# An antibody Fv against a Chryseobacterium GLPGLI family protein

Target, a GLPGLI family protein from Chryseobacterium: MSNNIIYMISKHKVFVISFFTSISIYAQKTNEYRFLAKGQYDSKIYEKLERKDGNKVYLWHKIEETMENNPGIAFTEFHVQINCNTKMSILKSSVTHWRDGTVQKFDDPFNKEVPITDLNSFLGVSYVNHCVK

Starting Fv (H: heavy, L: light, target residues unprefixed, each chain numbered sequentially): VH: QVQLQESGPGLVKPSETLSLTCSVSGGDLEGHLNTWIRQPPGKGLEWVGYIFSSGNTNYNPSLKSRITISVAPSKNHFSLELTSMTAADTAVYYCARHAPFSFTNEFYWGQGTLVTVSS VL: DIVMTQSPVSLPVTPGEPASISCNSSQSVSYFFFLYYLDWYLQKPGQSPKLMIYLGYYLDFGVPDRFSGSGSGTDFTLKISRVEAEDVGVYYCMQGIRGRLTFGPGTRVDIK

Structure prediction before any mutation:
Amino acid sequence: MSNNIIYMISKHKVFVISFFTSISIYAQKTNEYRFLAKGQYDSKIYEKLERKDGNKVYLWHKIEETMENNPGIAFTEFHVQINCNTKMSILKSSVTHWRDGTVQKFDDPFNKEVPITDLNSFLGVSYVNHCVK
Amino acid sequence: QVQLQESGPGLVKPSETLSLTCSVSGGDLEGHLNTWIRQPPGKGLEWVGYIFSSGNTNYNPSLKSRITISVAPSKNHFSLELTSMTAADTAVYYCARHAPFSFTNEFYWGQGTLVTVSS
Amino acid sequence: DIVMTQSPVSLPVTPGEPASISCNSSQSVSYFFFLYYLDWYLQKPGQSPKLMIYLGYYLDFGVPDRFSGSGSGTDFTLKISRVEAEDVGVYYCMQGIRGRLTFGPGTRVDIK
């Protein structure tokens, strides 16, 4: 059924690629969250680049919830793979952070490929930023 | 194994307050919604409200002015008070401990308790 | 306020045949790309509801793979590829946008 694998995510390296400047003299940290957009109902969406591997981009999206809209869950992080060649994405895993301190991890065993069709969606913006450049 | 049991009166007079308690065994109240759901006889399910172990609540807006949900984490209990009862509030009341819309794989419901509002 | 609807209200089925139940929300219940604030429950006669499908797509533990969920945004479907006698009962969808839970009115599945 579902395979729940518990990890410890103990560190990250931070490298940010800035898309505001065509002057490419600034090194950007990976593994640092940057604000991406405001979601429906005032949630905040962040993106963190983990790595690029050939045509594949591995990143995290964080959805930060307001107290009014989710008094139990503070934020959830989604580990996503984007294939720049095929325009397909896969949800790899998620980590849910409850306001009471509980952390729940889930590894998606299905590896469902989902096409990136709306370039104005959060996933579409990530695709353009990391694949089209 | 987590088990939930509703307790409280099965009969409430019109205009009085319903008071129910859910006792949770085999687990704590953290990382879940501690939820009240009701079902009038022969009708569908209606969410009443939920509480977190922290004491934070969320209530069905249609019932909000009449609801108080509270938690006693040291006793693994949470409770419902619903004021100004009418015949329309006659229902089976369920408590539940669950994390809807999440990847948790544990959802627990009580057996339900019928509450009748009669003159 | 989100209004949830389900169709059909009643679905008589023949064992071995496919079945399909629809759920519609008045507003988008999108969470994160193919994940939705939408769960499906089955309530068998005389029993408490049981989670069947969560986030619009995933089967709960122990749910047979003849069940599937699909949909997006406002329109969702639960399908049974081959109905069995134990599949009878009332199916409810439930949405959770803004932390508020709203059940659909239910679809009663009975054997013909």

All structures and binding effects described here were computed, and none was measured.

Step 1. L:Y31M+L:Y57R+L:L59Y replaced a tyrosine that lay against I63 and F78 and hydrogen-bonded to T76, another beside K112, and a leucine with no lasting contact. The predicted call was worse, and the starting design remained the current lead. The pose shifted, L:M31 only grazed I63, and L:R57 only grazed K112. Losing a ring and hydroxyl suited to these target strands may have contributed.

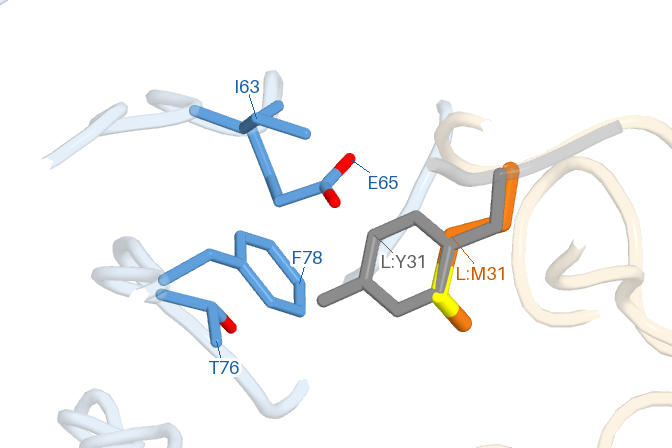
L:Y31M with target I63, E65, T76 and F78; the old side chain is gray, the new one orange and the target's residues blue. These views use one predicted model apiece and draw its polar contacts as dashes; the text goes by what most predictions agree on, which may be fewer bonds.

Step 2. H:G31F+L:Y58H+L:G99M changed glycines whose backbones bonded to D100 and N69, respectively, and a tyrosine touching F106, D108 and F110. The mutations likely made the Fv a far looser binder. No reliable pose emerged, perhaps because bulky side chains obstructed the close approach that glycine allows.

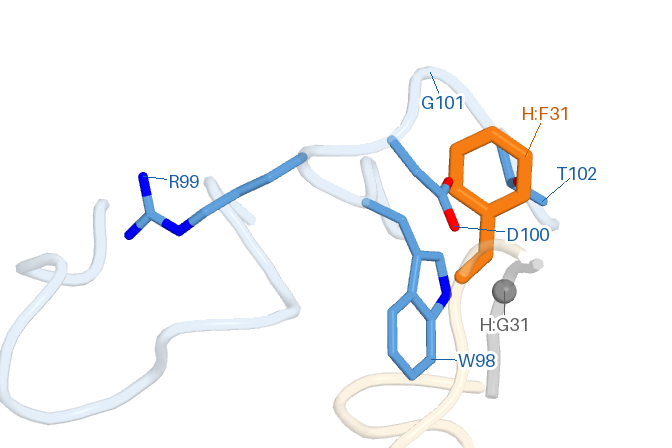
H:G31F, overlaid on the earlier pose, with target W98, D100 and T102.

Step 3. H:F52L+L:F32Y+L:Y58N altered a ring against P71, G72 and W98, another among H61, I63, F78 and V80, and the tyrosine bonded to D108. Predicted binding improved, and this became the current lead. L:Y32 kept its packing and added a hydrogen bond to H61, plausibly satisfying the polar edge of a hydrophobic patch. In a shifted pose, H:L52 reached R99 and D100, H:G31 gained backbone bonds, and L:N58 made no stable contact. No mutation could be credited alone.

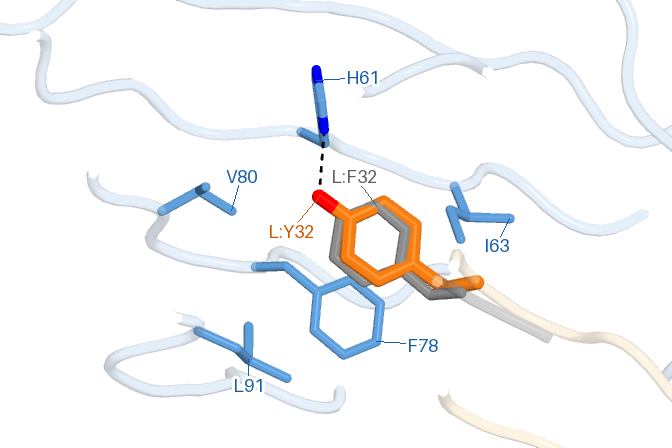
L:F32Y with target H61, I63, F78 and V80.

Step 4. H:G31S+H:S102P replaced the glycine, now backbone-bonded to W98, D100, T102 and Q104, and a serine against F106. For predicted binding, the pair was detrimental. H:S31 held only Q104, while H:P102 met F78 and S94. Even a small side chain apparently disturbed the glycine's close fit.

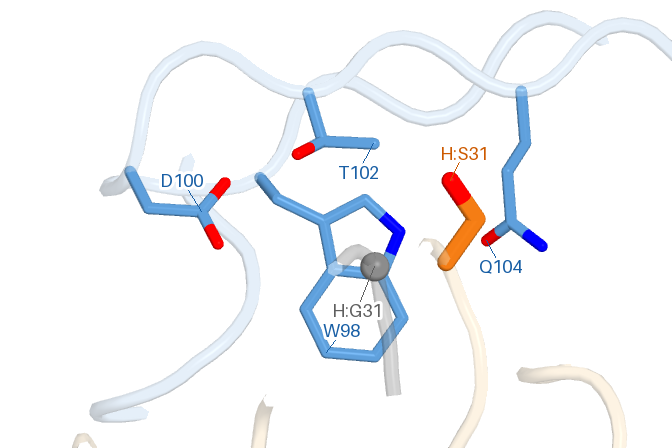
H:G31S with target W98, D100, T102 and Q104.

Step 5. H:S54H+H:A99T+L:Y31H changed a serine against D100, an alanine grazing W98, and the tyrosine that covered I63 and F78 and bonded to E65 and T76. With these introduced, predicted binding weakened sharply. H:H54 bonded to the R99 backbone and H:T99 reached F106, but L:H31 retained only F78. The shorter histidine probably could not reach the tyrosine's polar partners.

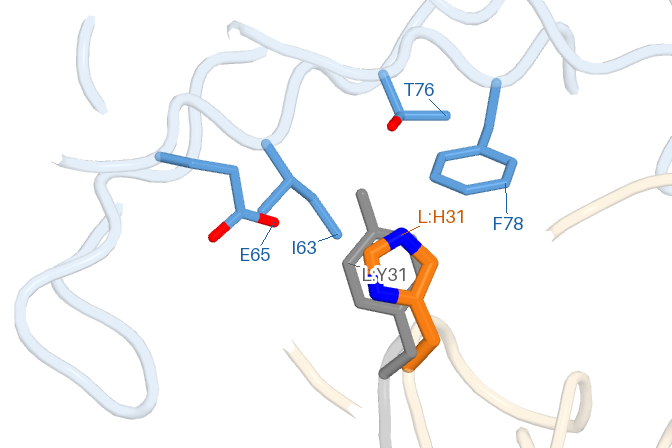
L:Y31H with target I63, E65, T76 and F78.

Step 6. H:G31Y+L:S28N+L:F34Y altered the same glycine, a serine backbone-bonded to Y41, and a ring against L91 and V114. Afterwards, the Fv likely bound much more loosely. L:N28 moved to Q40, and L:Y34 left L91 and bonded to D108. H:Y31 rested on T102 and Q104 without the glycine's backbone bonds, a loss that the new contacts seemingly could not repay.

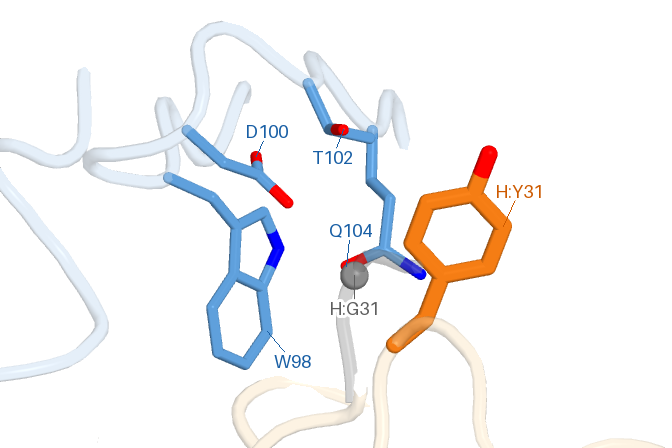
H:G31Y with target W98, D100, T102 and Q104.

Step 7. H:D28N+H:S102D+L:Y32M changed an aspartate with no persistent contact, the serine against F106, and the tyrosine bonded to H61. The computed call was far worse, with no trustworthy pose. Removing the ring and hydroxyl, or placing a charge beside F106, could each have been responsible.

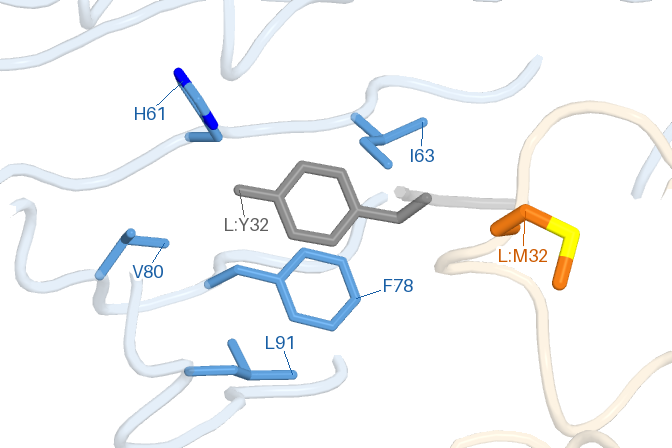
L:Y32M, overlaid on the earlier pose, with target H61, I63, F78 and V80.

Step 8. H:G31N+L:S28M+L:F34I revisited the backbone-bonded glycine, the serine at Y41 and the ring against L91 and V114. The set likely made the Fv a much looser binder. L:M28 preserved the Y41 bond and L:I34 kept V114. H:N31 touched W98 and Q104 but lost the backbone bonds, again suggesting little room for a side chain there.

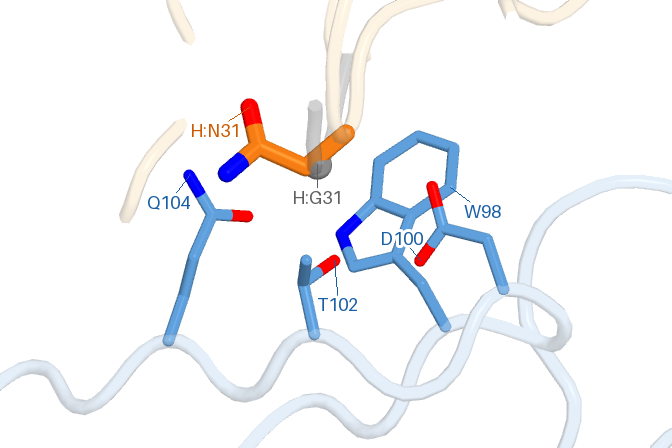
H:G31N with target W98, D100, T102 and Q104.

Step 9. H:L33Y+H:F103T+L:F33E replaced a leucine on W98, a ring lying across L91, S93 and F106 to D108, and another ring on L123. Modelled binding improved, giving a new current lead. H:Y33 spanned I73 and W98, and H:T103 touched only P109. L:E33 bonded to S121 and the backbone of F122 and L123. A carboxylate can accept bonds from exposed helix amides, which may have helped, though its contribution was not isolated.

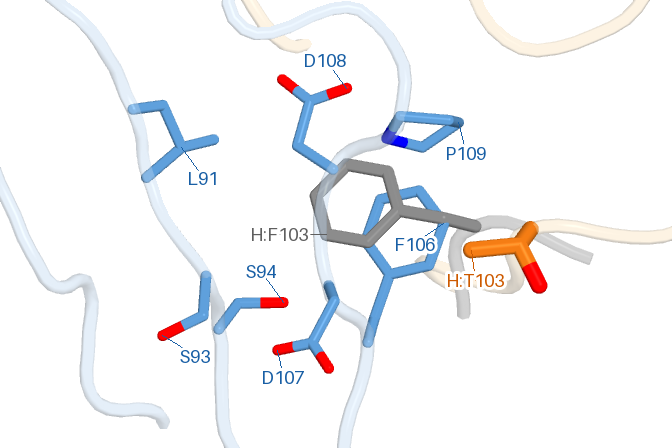
H:F103T with target L91, S93, F106, D108 and P109.

Step 10. H:Y33F+L:E33F+L:F34P changed the tyrosine on I73 and W98, the glutamate bonded at the helix, and the ring on L91 and V114. For predicted binding, the set was neutral and was not retained. H:F33 kept the same packing, L:F33 lay against S121, and L:P34 kept V114. The glutamate's bonds therefore appeared dispensable in this combination.

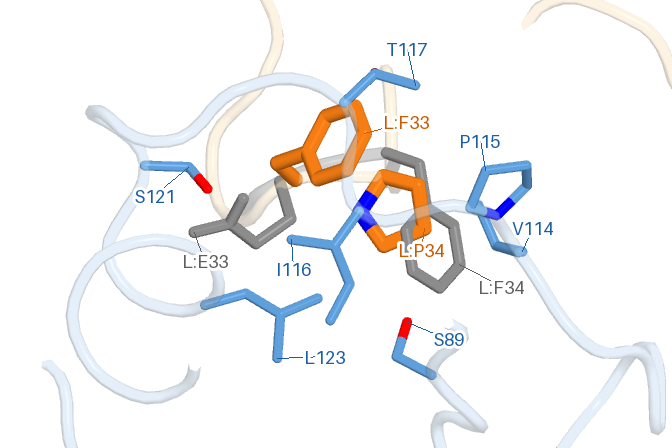
L:E33F+L:F34P with target V114, S121 and L123.

Step 11. H:E30K+H:T104R replaced a glutamate grazing D100 and T102 and a threonine with no regular contact. With this pair, predicted binding improved, and it became the current lead. H:K30 settled against D100, while H:R104 found no steady partner. Exchanging a negative charge for a positive one near an aspartate plausibly helped, although no salt bridge appeared.

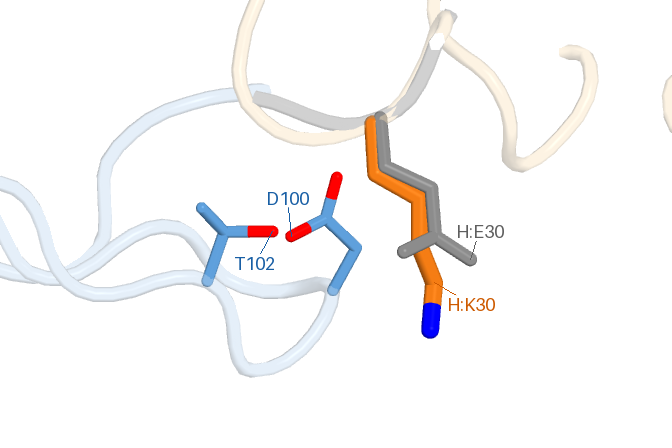
H:E30K with target D100 and T102.

Step 12. H:D28S+H:F101T+H:S102P altered the unengaged aspartate, a ring on T76, F78 and F110, and the serine against F106. The Fv then likely bound as before, so the current lead stood. H:T101, H:P102 and H:R104 all touched F106, perhaps offsetting the lost ring. The tolerance of proline here cast further suspicion on H:G31S in step 4.

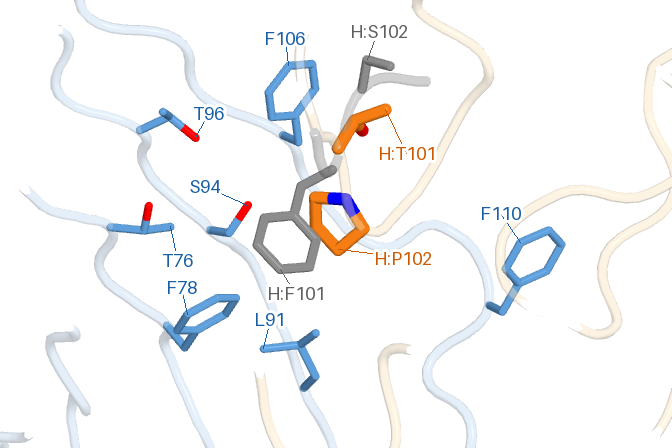
H:F101T+H:S102P with target T76, F78, S94, F106 and F110.

Step 13. H:G31S+H:T103F+L:Y32F changed the glycine bonded to W98, D100 and Q104, a threonine grazing F106 and D108, and the tyrosine bonded to H61. The predicted call was worse. H:F103 regained broad packing, but H:S31 lost the backbone bond to W98 and L:F32 lost the bond to H61. Additional hydrophobic contact seemingly did not compensate for them.

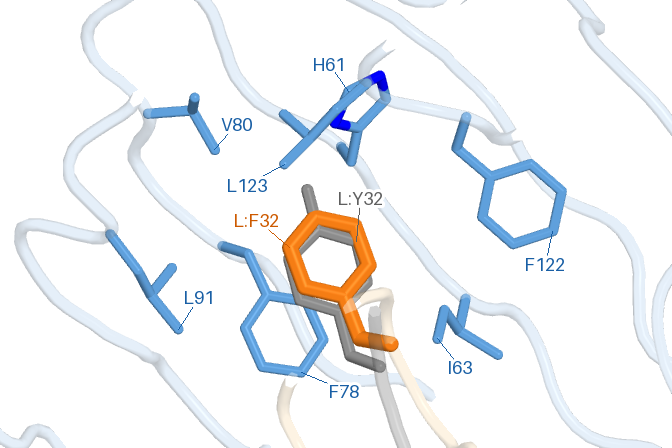
L:Y32F with target H61, I63, F78, V80 and F122.

Step 14. H:N58K+L:F34D replaced an asparagine with no stable contact and the ring on L91, V114 and L123. The pair likely left binding neither tighter nor looser and was set aside. H:K58 bonded to the E68 backbone and touched P71, while L:D34 merely brushed V114. Either the ring mattered little or the lysine made up for it.

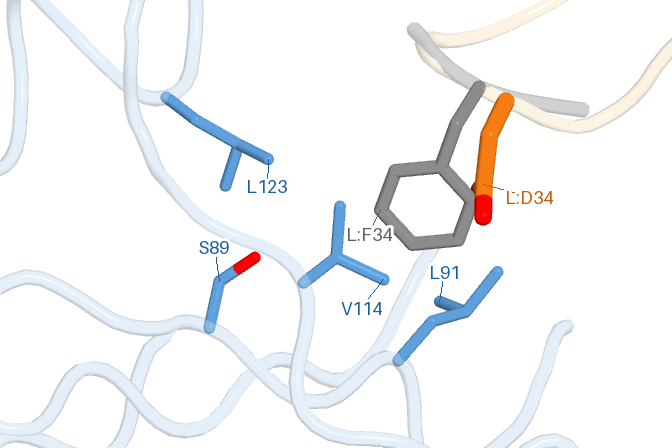
L:F34D with target L91, V114 and L123.

Step 15. L:F34I+L:N58D changed that same ring and a light-chain asparagine with no lasting contact. Predicted binding held steady, and the current lead was kept. L:I34 touched only V114, and L:D58 reached P109. This tolerance suggested that L:F34I was not the main cause of the decline in step 8.

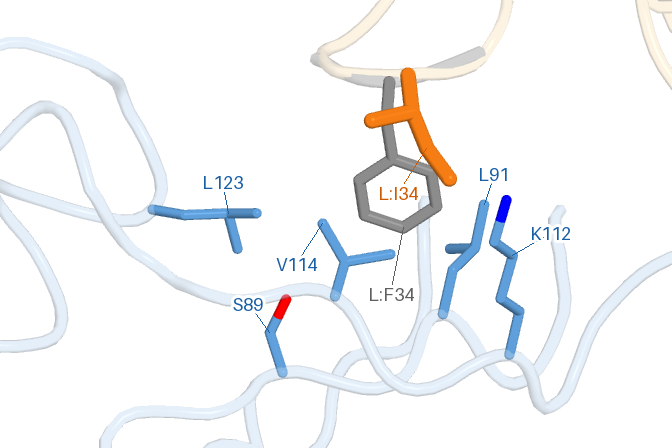
L:F34I with target L91, V114 and L123.

Step 16. H:S53K+H:S102F+L:E33V replaced a serine bonded to D100, the serine against F106, and the glutamate bonded to S121 and F122. For modelled binding, the set was detrimental. H:F102 spread across F78, S94 and F106, but H:K53 lost D100 and L:V33 kept only L123. H:F101 lost F78 and H:G31 its bond to W98, so crowding may have added to the polar losses.

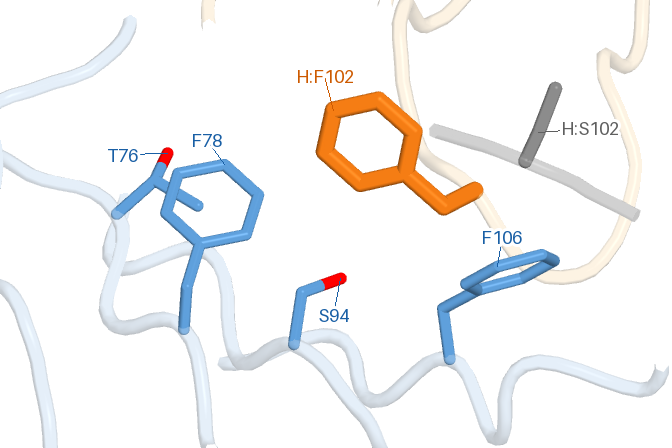
H:S102F with target T76, F78, S94 and F106.

The best design was that of step 11, carrying H:E30K+H:L33Y+H:F52L+H:F103T+H:T104R+L:F32Y+L:F33E+L:Y58N. Its predicted binding was far better than that of the starting Fv, and its interface was modelled with confidence.

Final Fv: VH: QVQLQESGPGLVKPSETLSLTCSVSGGDLKGHYNTWIRQPPGKGLEWVGYILSSGNTNYNPSLKSRITISVAPSKNHFSLELTSMTAADTAVYYCARHAPFSTRNEFYWGQGTLVTVSS VL: DIVMTQSPVSLPVTPGEPASISCNSSQSVSYYEFLYYLDWYLQKPGQSPKLMIYLGYNLDFGVPDRFSGSGSGTDFTLKISRVEAEDVGVYYCMQGIRGRLTFGPGTRVDIK

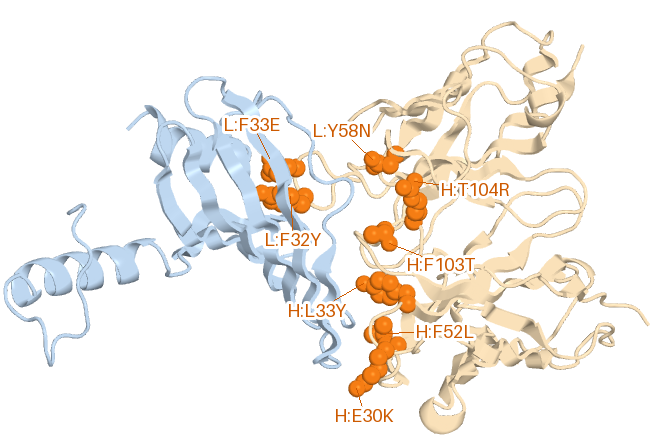
The final complex, with the target pale blue, the binder pale orange and side chains that differ from the start as orange spheres.

Although mutations were always tested in groups, the predictions most consistently favored glycine at H:31, with its backbone bonded to W98, D100 and Q104. Around it, they favored lysine at H:30 and serine at H:53 facing D100, and an aromatic ring at H:33 against W98. They also favored tyrosine at L:32, covering I63, F78 and V80 while bonding to H61. The preferred designs paired a small threonine at H:103 with glutamate at L:33 near the F122 helix, though the glutamate was replaceable in one combination. L:Q27, L:I97 and L:R98 held the region around Y41 and N69, while L:34 accepted varied side chains. The predictions argued against any side chain tried at H:31, replacement of either L:Y31 or L:Y32, and added bulk at the expense of hydrogen bonds.